# Substitutions in a minibinder for a RelE/StbE toxin

The target is a type II toxin-antitoxin mRNA interferase toxin of the RelE/StbE family, from the Patescibacteria group.

Target sequence: MKIQYDPGFIKQLKKTNVRIRKSFIKKIYVFQRNPNDVILRNHALHGEWKGYRSINVTADWRALYEEINEREEITAYFTFIGTHKDLYGW

Starting binder sequence: SKLDEKLKAAARGEISDEELREEIKKGFSKFIKYIIERVKRESGKTVSEDEVKEAVFEGVKELAKENGEISNGRVKIRGYYIILDKLDQ

Predicted structure:
């Protein structure tokens, strides 16, 4: 599965503290090997977030992505990073 | 949802800009308040409700130009990133 990042996601990631950025990098290595690895807690979101998937960056932090299907290729397009509280506050 | 359907109609040009602005005012009020708080927490900067409403409006227009899926969540994320881009300037 290919990985791409929204420019806004990158901007948000740069605003997080170094611990969150390092954790995201580790989780992306896991994701590249197996997107369904249990440590990621990868799951589809529902309701107003339908079409997004969530992975755990830390206990509190989440990264959201969409699967883009083009010509038999699937790309994970990361669009949002934030806390669990951020997701429920929106 | 009813909001999703209105956003899709706006993207197709089937409702006026004024109606879209009213739908944003009604349907995004919780989001607007949350974003004001989040921006203040993250940057120390203050944005107004009108600035957030305008960013959401612009988000709908940008998504429509891209012919992408229109939904509540996609509009919220796009609007938020428009605000962040403006704050960097």

Every structure and binding outcome here comes from computation rather than experiment.

## Step 1

Q: How does Y34E affect the predicted favourability of binding?

A: It drops sharply. In the binder's second helix, Tyr34 hydrogen-bonds to target Asp86 and lies against Gly89 and Trp90. Glutamate yields no reliable binding arrangement, perhaps because it removes the ring and brings negative charge near Asp86. The starting design remains the incumbent, the best so far.

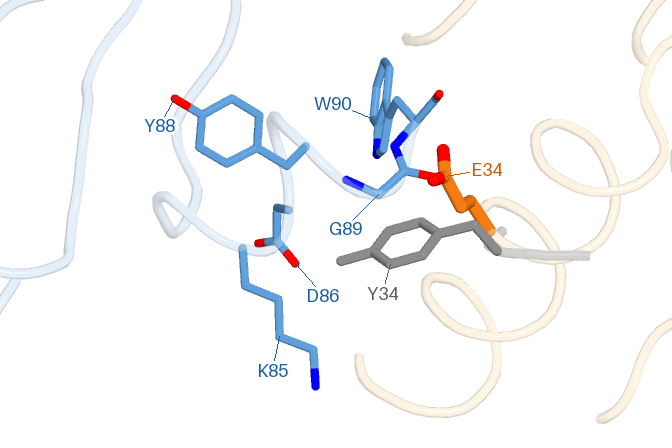
Y34E laid onto the earlier pose, with the old side chain gray, the new one orange and target residues, including Asp86 and Trp90, blue. Dashes in these pictures mark polar contacts in a single prediction; the discussion ignores those that don't recur across predictions.

## Step 2

Q: What is the expected binding outcome of D85W?

A: Probably little change, so the incumbent stays. Asp85, in the binder's fourth helix, forms a salt bridge with target Lys11. Tryptophan finds no lasting partner, and binder Tyr81 and Leu84 lose their packing against target Gln12. These contacts seem dispensable.

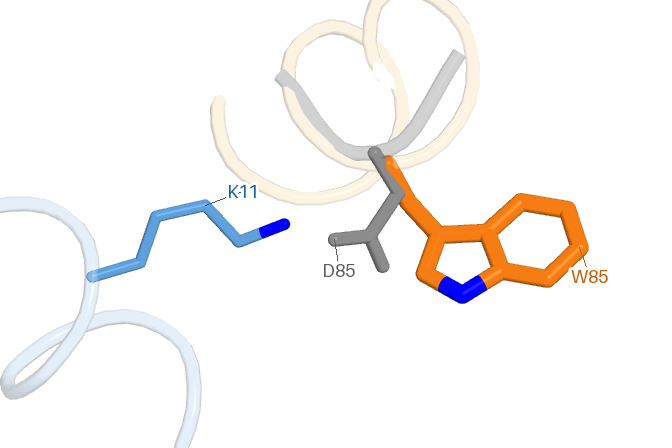
D85W beside target Lys11.

## Step 3

Q: Is the Y80W variant a weaker or stronger partner for the target?

A: Apparently neither, as modelled, and it is set aside. Like Tyr80 in the binder's fourth helix, tryptophan hydrogen-bonds to target Gln12 and rests against Gln12 and Trp90. Both offer an aromatic ring with a hydrogen-bond donor, which may explain the tie.

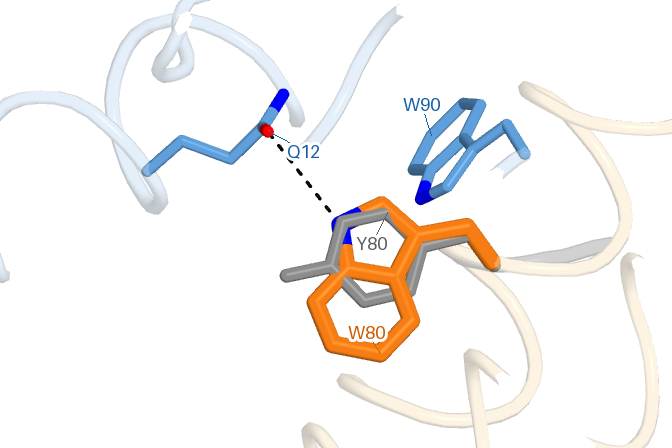
Y80W with target Gln12 and Trp90.

## Step 4

Q: Is I77K predicted to be affinity-enhancing, affinity-reducing or neutral?

A: Strongly affinity-reducing, so the incumbent stands. Ile77, in the binder's fourth helix, nestles among target Trp49, Tyr52, Phe80 and Trp90. With lysine, the binder cannot be placed with confidence. Burying a charge among these aromatic rings is probably costly.

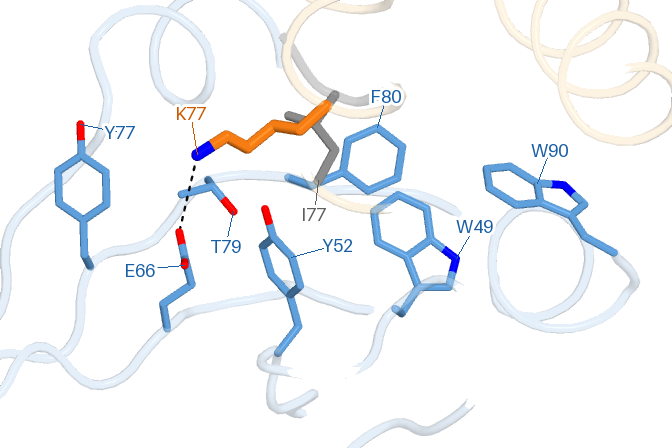
I77K with target Trp49, Tyr52, Phe80 and Trp90.

## Step 5

Q: Would Y34P be a gain or a loss for binding?

A: A large predicted loss, and binder Tyr34 stays. No dependable complex emerges. Proline cannot reproduce tyrosine's hydrogen bond to target Asp86 or its broad contact with Trp90, and it may distort the helix. Both replacements tried here suggest that the tyrosine side chain matters.

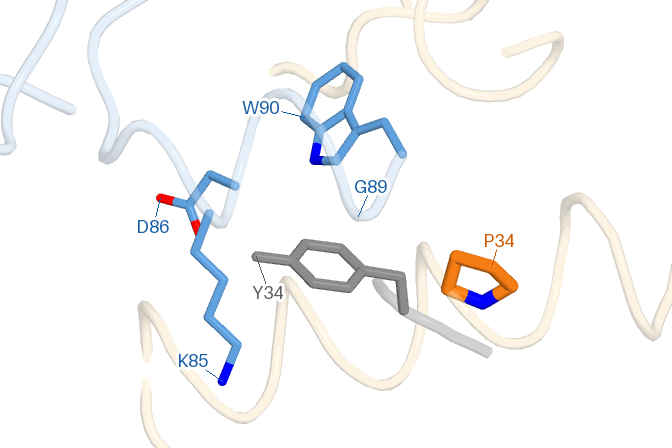
Y34P laid onto the earlier pose, near target Asp86, Gly89 and Trp90.

## Step 6

Q: What does R38K do to the computed favourability of binding?

A: It rises greatly, and this variant becomes the incumbent. Arg38, in the binder's second helix, hydrogen-bonds to target Gln12 and forms a salt bridge with Asp86. Lysine gives up the hydrogen bond, keeps the bridge and adds packing against target Trp90. Its slimmer tip may fit better, even though binder Arg41 now approaches the similarly charged target Lys85.

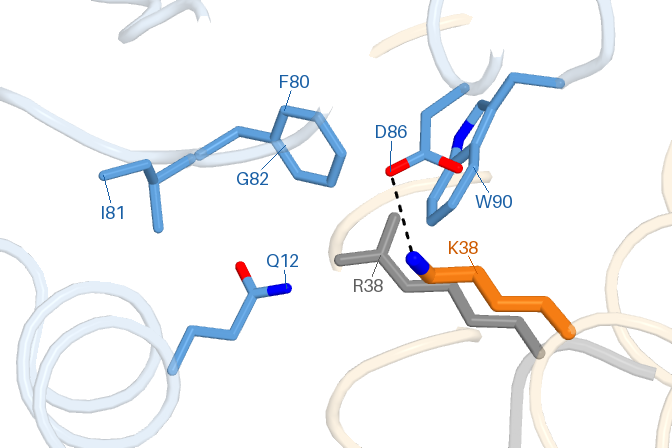
R38K with target Gln12, Asp86 and Trp90.

## Step 7

Q: What binding outcome is expected from I35T?

A: Probably improved binding, and I35T joins R38K in the incumbent. Ile35, in the binder's second helix, makes a nonpolar contact with target Trp90, whereas threonine hydrogen-bonds to it. Giving the tryptophan a polar partner plausibly outweighs the lost packing.

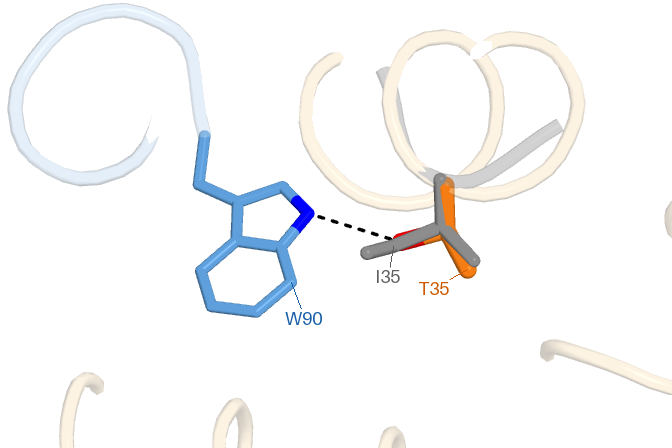
I35T beside target Trp90.

## Step 8

Q: Does N72H make the binder a weaker or stronger partner?

A: Neither, the prediction suggests, so the incumbent is unchanged. Asn72, in the binder's fourth helix, leans against target Glu48. Histidine does the same, exchanging one polar side chain for another without adding an interaction.

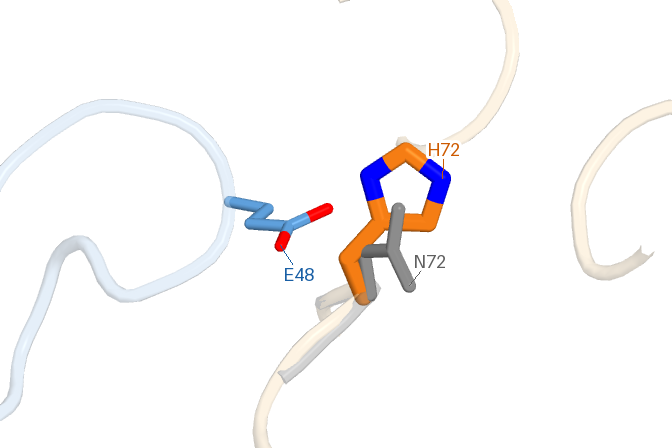
N72H beside target Glu48.

## Step 9

Q: Should N72V be classed as affinity-enhancing, affinity-reducing or neutral?

A: Affinity-enhancing, by prediction, and the incumbent becomes R38K + I35T + N72V. Valine still touches target Glu48, while binder Tyr80 gains contact with target Phe80. Since histidine brought no benefit, a compact nonpolar side chain may help this helix settle against the target.

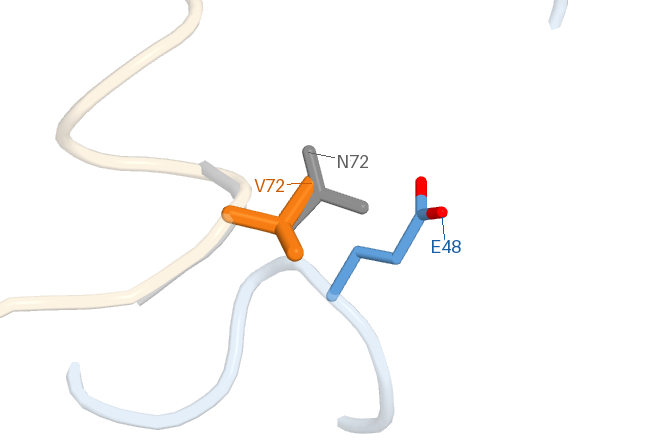
N72V beside target Glu48.

## Step 10

Q: Would binding gain or lose from Y80F?

A: It is predicted to lose heavily, so the incumbent holds. Binder Tyr80 now lies against target Phe80 and Trp90, and removing its hydroxyl leaves the binder's placement uncertain. The contacts do not explain this, since the ring remains and the earlier hydrogen bond to target Gln12 is already absent.

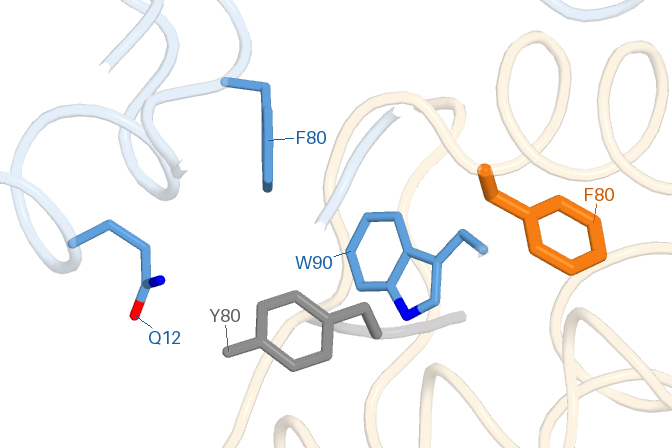
Y80F laid onto the earlier pose, near target Gln12, Phe80 and Trp90.

## Step 11

Q: How is the modelled favourability of binding affected by I77A?

A: It falls steeply, and binder Ile77 is kept. Isoleucine's contacts with target Trp49, Tyr52 and Phe80 give way to alanine's with Thr79, and the binder shifts. New contacts form, including a salt bridge from binder Lys30 to target Glu48. However, binder Lys38 leaves target Trp90, and Glu48 loses its packing with binder Val72 and its backbone hydrogen bond with binder Gly73. Alanine seems too small to anchor the helix.

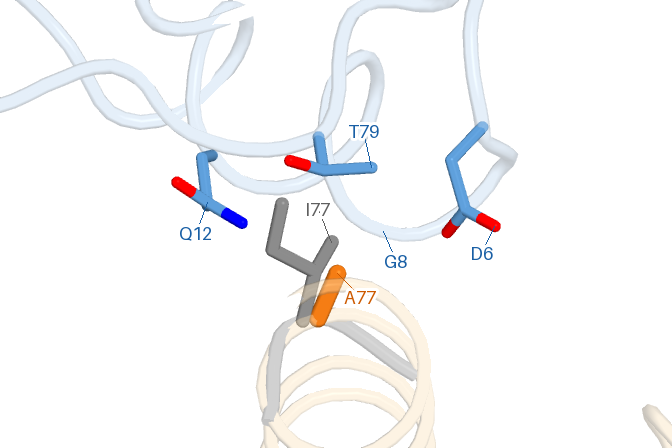
I77A with the old binder laid onto the new pose, near target Asp6, Gly8, Gln12 and Thr79.

## Step 12

Q: What is Y80D expected to do to binding?

A: Probably diminish it greatly, so the incumbent stays. No trustworthy arrangement is found. Aspartate replaces the binder's ring against target Phe80 and Trp90 with a short, charged group, which likely suits those aromatic neighbours poorly.

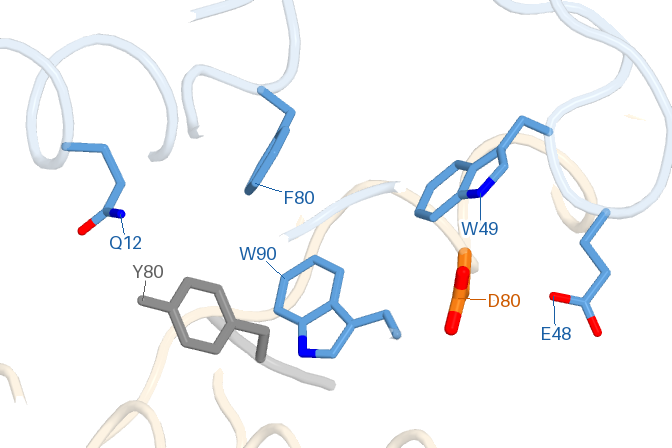
Y80D laid onto the earlier pose, near target Glu48, Trp49, Phe80 and Trp90.

## Step 13

Q: Is the D85Q variant predicted to be a weaker or stronger partner?

A: Apparently neither, and it is not carried forward. Glutamine only grazes target Lys11, where binder Asp85 makes a salt bridge. As with tryptophan, losing that bridge seems to cost little.

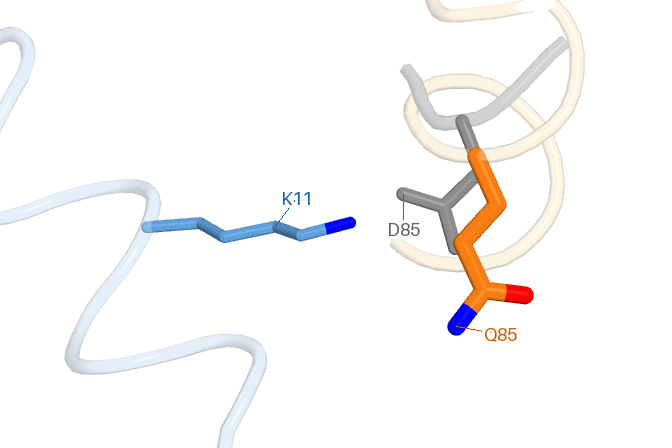
D85Q beside target Lys11.

## Step 14

Q: Is G27S affinity-enhancing, affinity-reducing or neutral?

A: Neutral, as computed, leaving the incumbent in place. Neither glycine nor serine at this position in the binder's second helix consistently reaches the target. Binder Lys76 loses its packing against target Trp90, with no evident penalty.

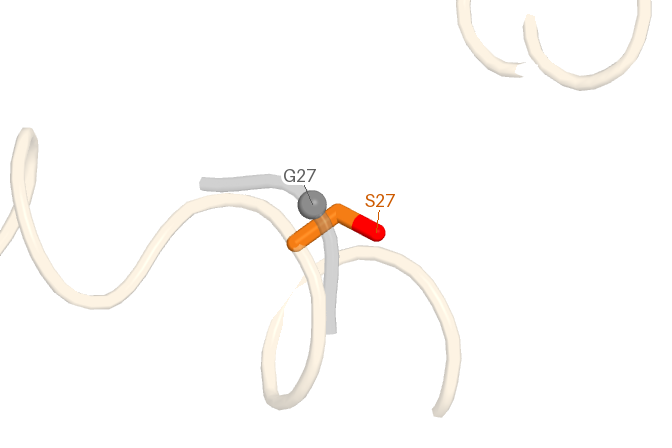
G27S, with no target residue close enough to draw.

## Step 15

Q: Would Y81F be a gain or a loss for binding?

A: A predicted loss, so Tyr81 stays in the binder's fourth helix. Phenylalanine preserves the ring's contacts with target Gly8 and Gln12 but cannot hydrogen-bond to the backbone of target Thr79. That missing bond is the likely cause.

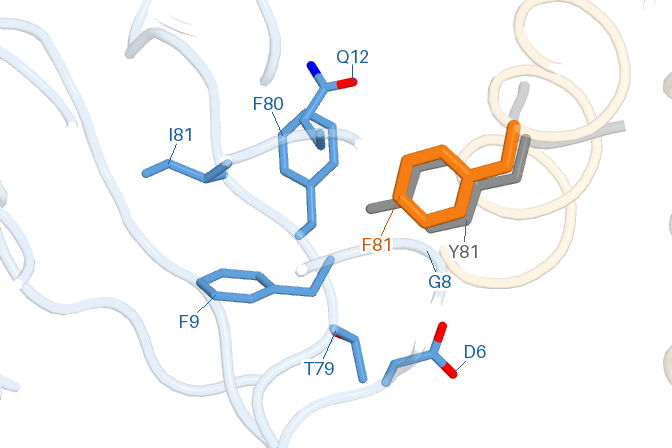
Y81F with target Gly8, Gln12 and Thr79.

## Step 16

Q: How does predicted binding favourability respond to K76L?

A: It is essentially unaffected, and the incumbent stands. Lys76, in the binder's fourth helix, forms a salt bridge with target Glu48, touches Trp49 and Trp90, and hydrogen-bonds to the Trp90 backbone. Leucine keeps only the Trp49 contact. Lysine's polar bonds may barely repay the cost of shedding water.

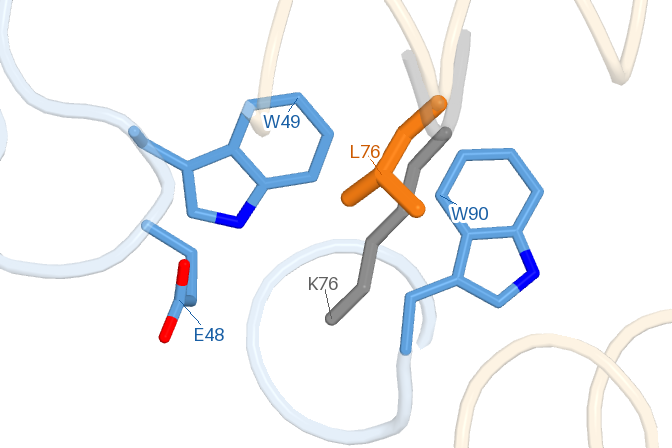
K76L with target Glu48, Trp49 and Trp90.

## What the target wants

The best design overall is R38K + I35T + N72V. Its interface is confidently modelled, and its predicted binding is far better than the starting design's.

Final sequence: SKLDEKLKAAARGEISDEELREEIKKGFSKFIKYTIEKVKRESGKTVSEDEVKEAVFEGVKELAKENGEISVGRVKIRGYYIILDKLDQ

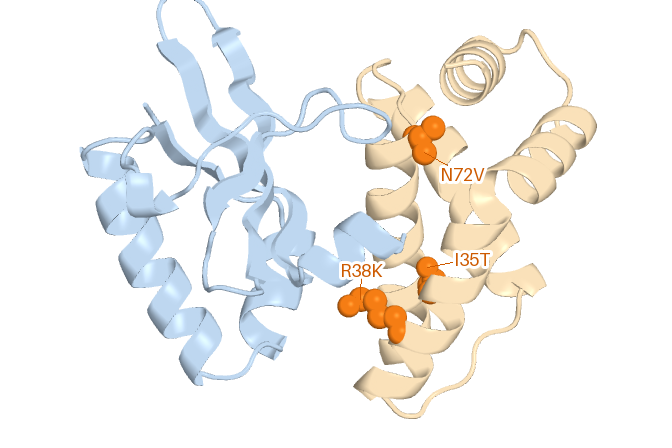
The final complex, with the target pale blue, the binder pale orange and side chains that differ from the start as orange spheres.

The predictions favor a binder whose fourth helix engages the target's aromatic patch of Trp49, Tyr52, Phe80 and Trp90. Binder position 77 needs nonpolar bulk such as isoleucine, and position 72 does best with valine among the residues tried. Position 80 favors tyrosine, though tryptophan is tolerated in the starting design. Position 81 also favors tyrosine, apparently for its bond to the target backbone.

On the second helix, the predictions favor binder Tyr34 and Lys38 against target Asp86 and Trp90, with a small polar threonine at binder position 35 bonding to Trp90. Binder positions 27, 76 and 85 tolerate the substitutions tried, even where a salt bridge disappears.

The changes to avoid in the binder, by prediction, are glutamate or proline at 34, lysine or alanine at 77, aspartate at 80, and removal of the tyrosine hydroxyl at either 80 or 81.